Engineer: The target is the MIB/HERC2 domain of the chicken E3 ubiquitin ligase MIB2. Its site is a patch of strands bordered by loops, mixing aromatic and polar side chains.

Target sequence: MDLDPYASMQVGMRVVRGVDWKWGSQDSGEGNVGTVVEIGRTGSPTTPDKTVVVQWDQGNRTNYRTGFQGAYDLLLYDNA

Starting minibinder, 82 residues: SEEEEEEARRLLAEAVELLERAMRELERHSHHSSHRYRERMAELIFLRSKAVNARDDPRLSAEDRRQIYRHVIEGLREVLAQ

Modelled complex:
């Protein structure tokens, strides 16, 4: 059914930095939470498929990989 | 220091210019319907967006900006090696 937790990613989901994170303190530090605000799509001029845009609670808004080229910058924050 | 921060922002501005040039060259020399073109262009788009944000984010330290620069340039090199 849903074998890829990133396949059902939606705007409003909460995330933390993931296993492939290479983006310094854009999240203001490990453990800080952000919110998905845009889902990437094929043909987007800014946000490709399998990437998302995140607004960090303590930080700015930028894109991250949710499977793009096999990389995962984020983990779902599992405390709904 | 202000000098380190300005230099790190300059590195990221350089990375954005290189990525935009690579995007133009890829667009000029490829069939836009191919999966290879779309995958390579998508990577450049992602990297450009990361570089722009890191250049412009006032919360990032110079060290963070340099780290992001290195990863962006590494990614660009990988795209160009194909």
């Amino acid at each position: 059914m849903d074998l890829d937790p990133y396949a059902s990613m939606q705007v409003g989901m909460r995330v933390v930095r993931g296993v492939d994170w290479k983006w310094g303190s854009q999240d203001s530090g490990e453990g800080n939470v952000g919110t998905v605000v845009e889902i990437g799509r094929t043909g987007s001029p800014t946000t490709p498929d399998k990437t998302v845009v995140v607004q960090w609670d303590q930080g700015n808004r930028t894109n991250y990989r949710t499977g793009f080229q096999g990389a995962y910058d984020l983990l779902l924050y599992d405390n709904a | 220091s202000e000098e380190e921060e300005e230099e790190a922002r300059r590195l990221l501005a350089e990375a954005v210019e290189l990525l935009e040039r690579a995007m133009r060259e890829l667009e000029r020399h490829s069939h836009h319907s191919s999966h290879r073109y779309r995958e390579r262009m998508a990577e450049l788009i992602f990297l450009r967006s990361k570089a722009v944000n890191a250049r412009d984010d006032p919360r990032l330290s110079a060290e963070d900006r340099r780290q992001i620069y290195r990863h962006v340039i590494e990614g660009l090199r990988e795209v160009l090696a194909q």

Analyst: The structures and binding effects here are all computed, so they are plausible estimates rather than measurements.

Engineer: The first round changes the binder's phenylalanine 46 to tryptophan and asparagine 53 to threonine, both in helix 2. What happens?

Analyst: Predicted binding is about the same, so the start remains the working design. Tryptophan keeps most of phenylalanine's contacts, including the target's aromatic Trp23, Tyr64 and Phe68. Threonine still touches target Thr62 and adds a hydrogen bond to it.

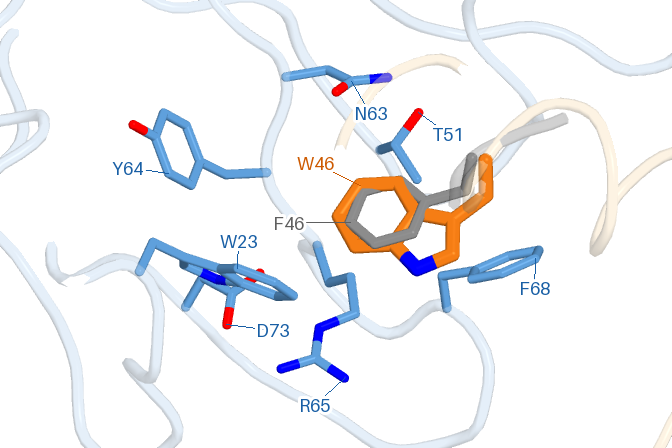
Phenylalanine 46 (old, gray) to tryptophan (new, orange), with target residues including Trp23, Tyr64 and Phe68 in blue. Throughout, dashed lines are the polar contacts of just the one model drawn; only those that persist from model to model count as bonds in the text.

Engineer: What about serine 49 to asparagine, in the same helix?

Analyst: Predicted binding is stronger, and the change is kept. Both residues hydrogen-bond to the backbone of target Thr46. The binder's Phe46 leaves target Pro48 but gains a backbone hydrogen bond to target Asn63, so the benefit may be indirect.

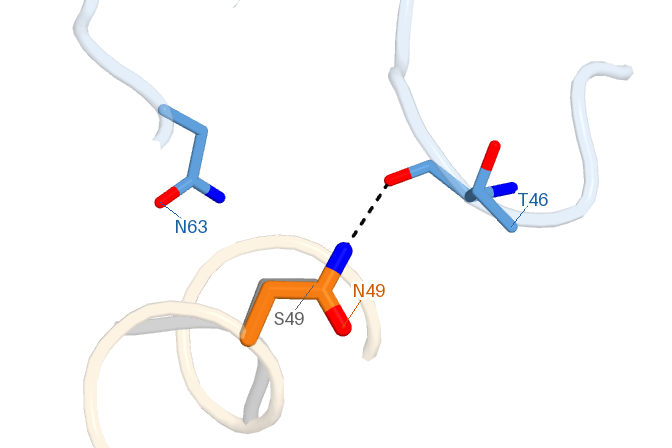
Serine 49 to asparagine, near target Thr46 and Asn63.

Engineer: And leucine 47 to serine with lysine 50 to glutamine, also in helix 2?

Analyst: Both join the working design, as predicted binding is stronger. Position 47 has no lasting target contact either way. Glutamine packs less widely than lysine, but keeps target Trp23 and the hydrogen bonds to target Gln26 and the Asn63 backbone. A neutral amide may be easier to bury, though neither change is isolated.

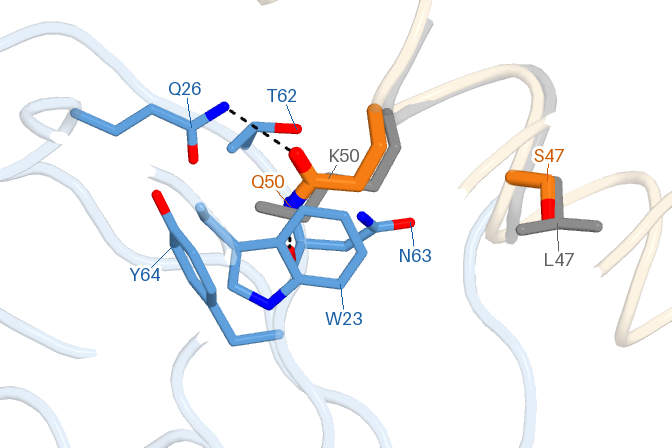
Lysine 50 to glutamine and leucine 47 to serine, with target Trp23, Gln26 and Asn63.

Engineer: How about phenylalanine 46 to tyrosine, plus aspartate 64 to tyrosine in helix 3?

Analyst: Predicted binding is far weaker, and both are dropped. In the working design, Phe46 sits among the target's aromatics and Asp64 hydrogen-bonds to target Ser25. The variant has no reliable placement, so its contacts cannot show which change is responsible.

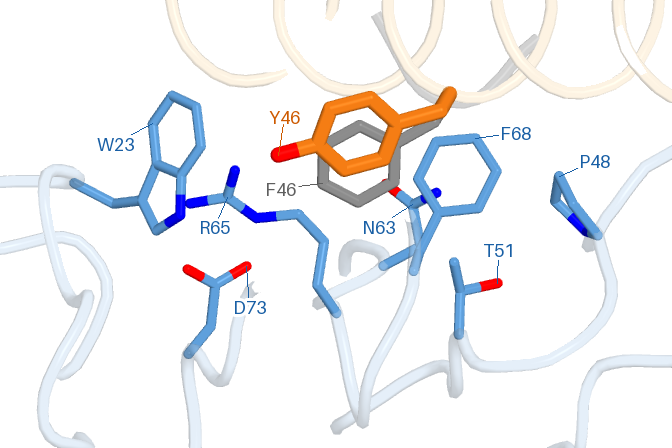
Phenylalanine 46 to tyrosine, near target Trp23, Asn63 and Phe68.

Engineer: What comes of asparagine 49 to threonine, with histidine 71 to aspartate in helix 3?

Analyst: Much weaker predicted binding, so neither stays. Threonine touches target Asn63 but loses asparagine's hydrogen bonds to it and the Thr46 backbone. Aspartate keeps histidine's contact with target Lys22 but not Trp23. Either loss could matter.

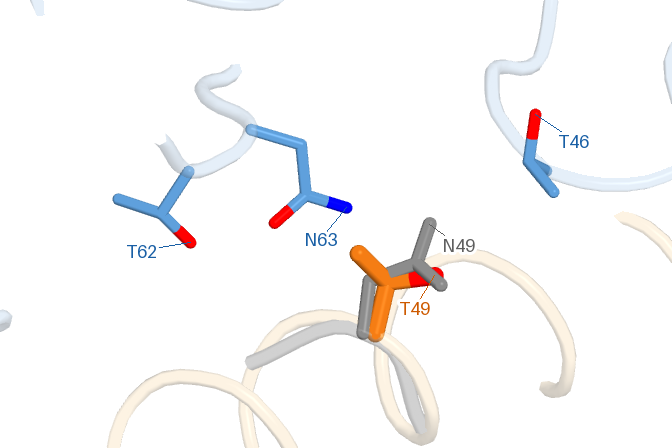
Asparagine 49 to threonine, near target Thr46, Thr62 and Asn63.

Engineer: And isoleucine 45 to tryptophan, in helix 2?

Analyst: Binding is predicted to be far weaker, so isoleucine stays. It rests against the target loop's Pro45, Thr46 and Pro48. Tryptophan hydrogen-bonds to the Pro45 backbone but loses Pro48, while binder Asn49 loses target Asn63. The ring probably fits this loop poorly.

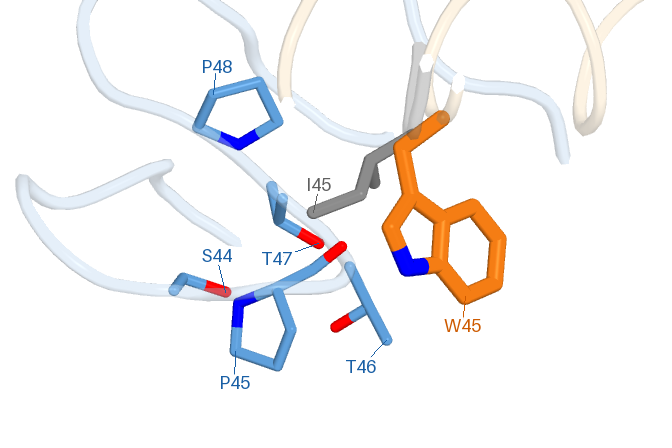
Isoleucine 45 to tryptophan, beside target Pro45, Thr46 and Pro48.

Engineer: What about glutamine 50 to isoleucine with asparagine 53 to leucine?

Analyst: The pair makes predicted binding much weaker and is discarded. Isoleucine keeps target Trp23, and leucine extends from target Thr62 to Gln26 and Asn60, but glutamine's bond to the target's Asn63 backbone disappears. Hydrocarbon side chains may leave these polar partners unsatisfied.

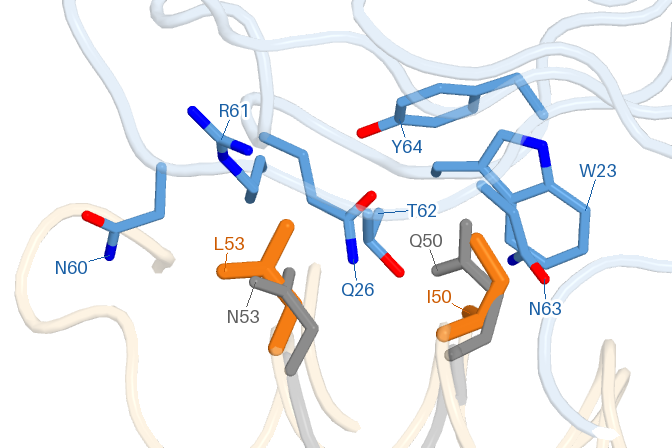
Glutamine 50 to isoleucine and asparagine 53 to leucine, near target Trp23, Gln26 and Thr62.

Engineer: This round pairs asparagine 49 to glycine with glutamine 50 to lysine. How does it fare?

Analyst: Predicted binding holds level, and the working design stands. Glycine gives up asparagine's hydrogen bonds and only grazes target Asn63, while lysine adds packing against target Asn63 and Tyr64. The effects may offset each other.

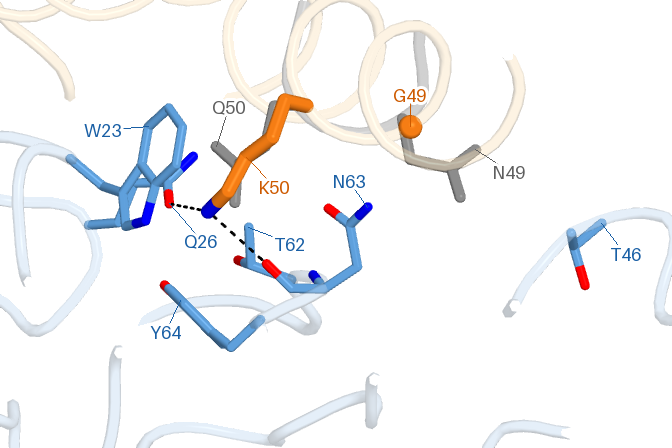
Glutamine 50 to lysine and asparagine 49 to glycine, near target Thr46, Asn63 and Tyr64.

Engineer: And asparagine 53 to glutamine alone?

Analyst: Predicted binding is weaker, so asparagine remains. Glutamine keeps target Thr62 and gains a hydrogen bond to target Gln26, but binder Ile68 loses Gln26 and binder Asp57 loses target Asn60. The extra length may disturb neighbouring contacts.

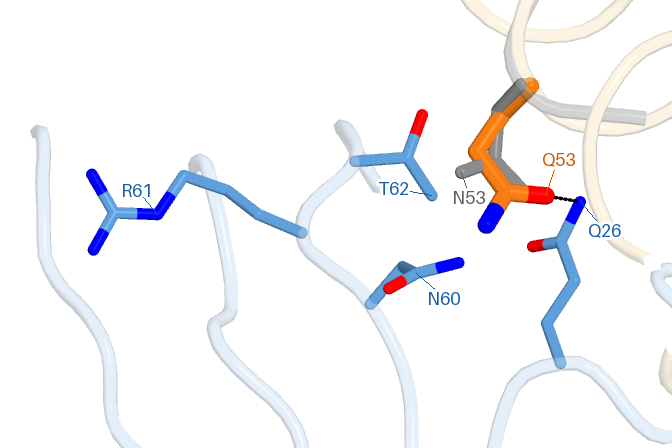
Asparagine 53 to glutamine, near target Gln26, Asn60 and Thr62.

Engineer: What of asparagine 53 to leucine, with arginine 59 to glutamine in the binder's loop?

Analyst: Far weaker binding is predicted, and neither is kept. The binder shifts, with leucine touching target Val53 and Asn63 as well as Thr62. Glutamine loses arginine's contact with target Gly59. Both rounds containing Leu53 fare badly, which casts suspicion on it without isolating it.

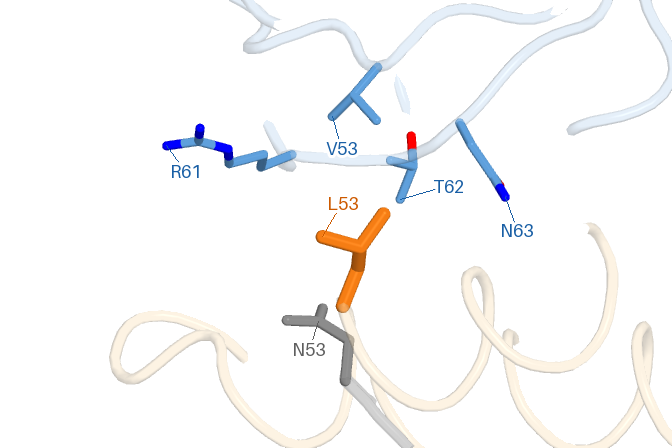
Asparagine 53 to leucine, with the old binder overlaid on the new pose, near target Val53, Thr62 and Asn63.

Engineer: How does isoleucine 45 to histidine do?

Analyst: Predicted binding is much weaker, and the change is dropped. Histidine hydrogen-bonds to the target's Pro45 backbone but loses Thr46 and Pro48, and binder Asn49 again loses target Asn63. As with tryptophan, a hydrogen bond seems a poor trade for isoleucine's branched, nonpolar packing.

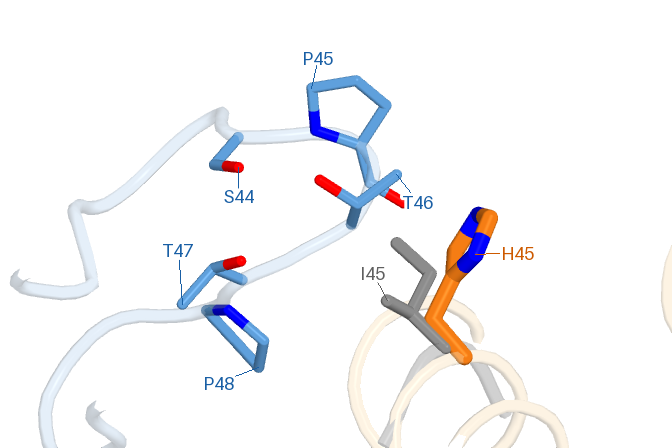
Isoleucine 45 to histidine, beside target Pro45, Thr46 and Pro48.

Engineer: And aspartate 57 to asparagine, in the binder's loop?

Analyst: Predicted binding is essentially unchanged, so the working design keeps aspartate. Packing against target Asn60 gives way to a hydrogen bond with it. The negative charge appears dispensable.

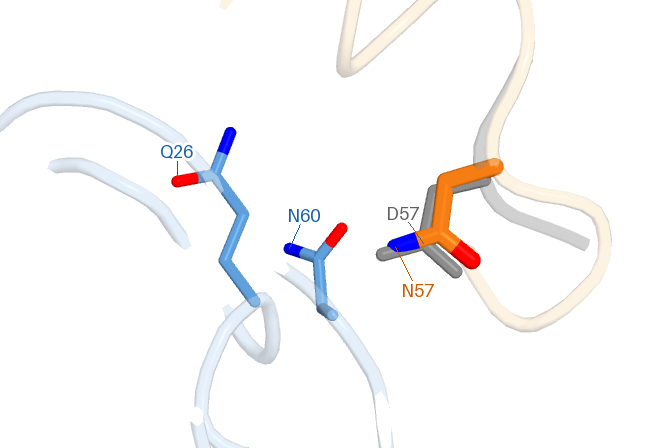
Aspartate 57 to asparagine, near target Gln26 and Asn60.

Engineer: What about alanine 42 to glycine in helix 2, with arginine 59 to aspartate?

Analyst: That leaves predicted binding about where it is, and neither carries forward. Glycine only brushes target Pro48 and Phe68, where alanine packs, and aspartate loses target Gly59. Those contacts may matter little, or new ones, such as binder Arg38 against target Thr42, may compensate.

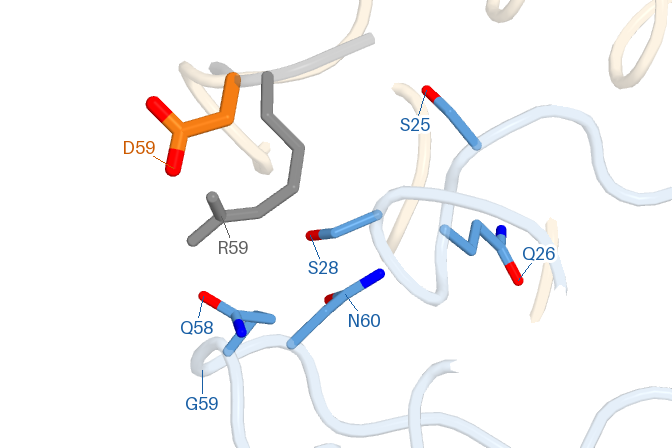
Arginine 59 to aspartate, near target Ser28, Gln58 and Gly59.

Engineer: And glutamine 50 to lysine with histidine 71 to glutamate?

Analyst: Predicted binding is similar, so the working design stands. Lysine packs more broadly, and glutamate keeps target Lys22 and Trp23 while forming a salt bridge to Lys22. Binder Asn49 loses target Asn63, however, perhaps cancelling those gains.

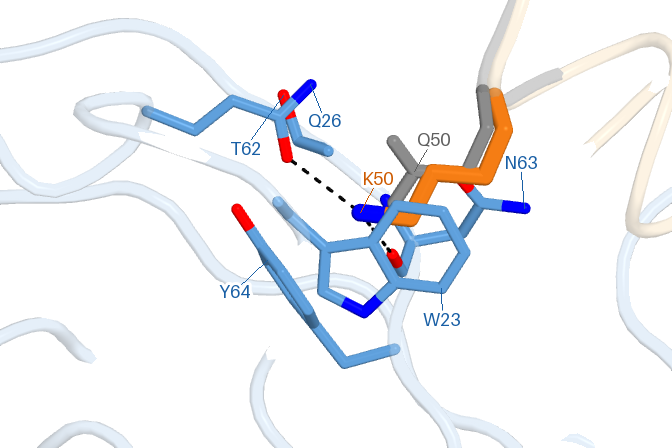
Glutamine 50 to lysine, near target Trp23, Gln26 and Asn63.

Engineer: What follows from alanine 42 to valine, with isoleucine 68 to tryptophan in helix 3?

Analyst: Predicted binding becomes far weaker, and both are discarded. Alanine normally meets target Pro48 and Phe68, and isoleucine meets target Trp23 and Gln26. Added bulk could crowd either spot, but the modelled complex is too uncertain to tell.

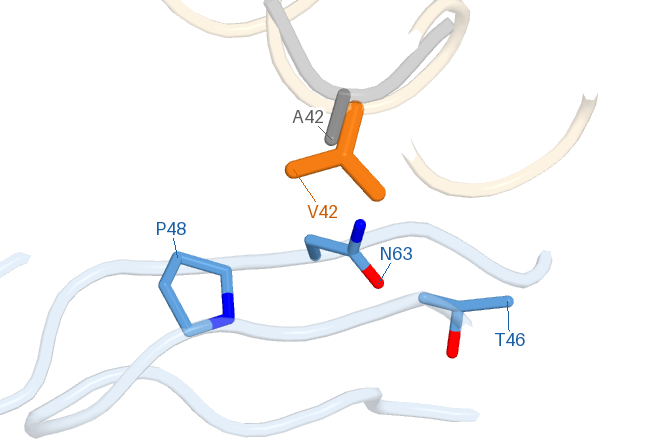
Alanine 42 to valine, with the old binder overlaid on the new pose, near target Thr46, Pro48 and Asn63.

Engineer: How about asparagine 53 to histidine?

Analyst: Weaker binding is predicted, so asparagine stays. Histidine still touches target Thr62, but as with glutamine, binder Asp57 and Ile68 lose target Asn60 and Gln26 respectively. This position seems to prefer a small polar side chain.

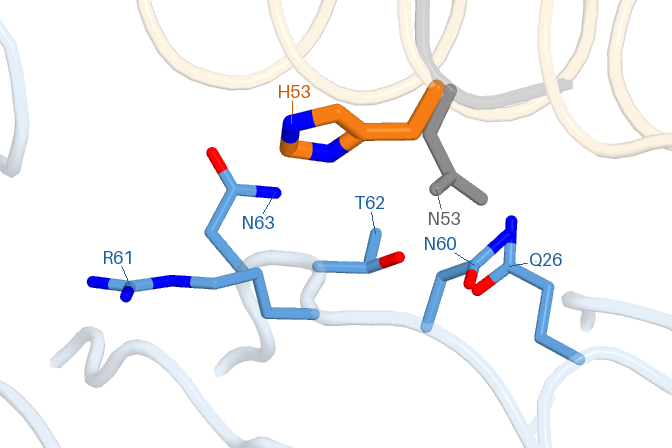
Asparagine 53 to histidine, near target Gln26, Asn60 and Thr62.

Engineer: And aspartate 57 to asparagine with histidine 71 to tyrosine?

Analyst: Predicted binding is stronger, and both are kept. Asparagine again hydrogen-bonds to target Asn60, while tyrosine, like histidine, lies against target Lys22 and Trp23. Since Asn57 alone makes little difference, the gain probably comes from tyrosine or the combination. Its larger ring may cover those side chains better.

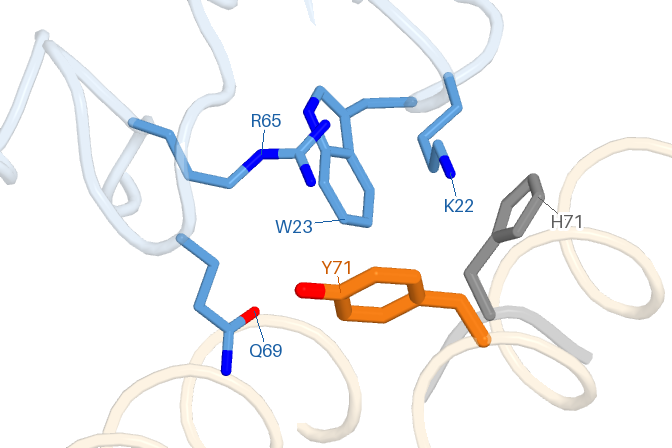
Histidine 71 to tyrosine, beside target Lys22 and Trp23.

Engineer: Which design is best overall?

Analyst: That one, with far stronger predicted binding than the start. It carries Ser47, Asn49, Gln50, Asn57 and Tyr71.

Final sequence: SEEEEEEARRLLAEAVELLERAMRELERHSHHSSHRYRERMAELIFSRNQAVNARDNPRLSAEDRRQIYRYVIEGLREVLAQ

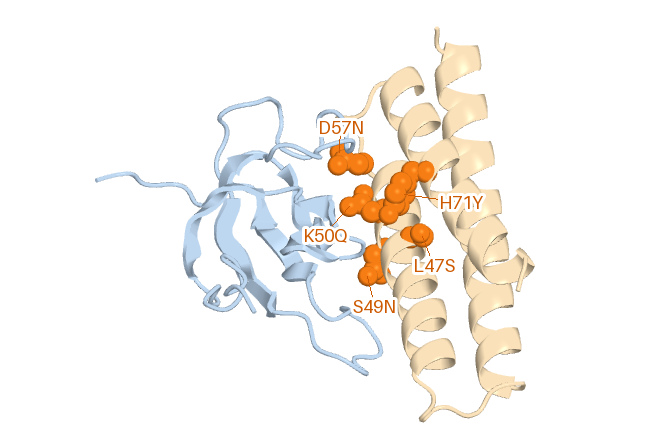
The final complex, with the target pale blue, the binder pale orange and side chains that differ from the start as orange spheres.

Engineer: So what does this target want from a binder?

Analyst: The predictions favor nonpolar packing surrounded by hydrogen bonds. On the binder, that means branched Ile45 against the target's proline-containing loop, aromatic Phe46 among target Trp23, Tyr64 and Phe68, and Ile68 and Tyr71 against that same Trp23. They favor amides at binder positions 49, 50, 53 and 57, bonding to target Gln26, Asn60, Asn63 and nearby backbone, though lysine at 50, glycine at 49 and threonine at 53 are tolerated in paired changes.

They disfavor tryptophan or histidine at binder position 45 and larger side chains at 53. Paired changes also warn, less specifically, against hydrocarbons at 50 and 53, added bulk at 42 and 68, tyrosines at 46 and 64, and Thr49 with Asp71. An added hydrogen bond is not expected to help much if it costs the packing already there.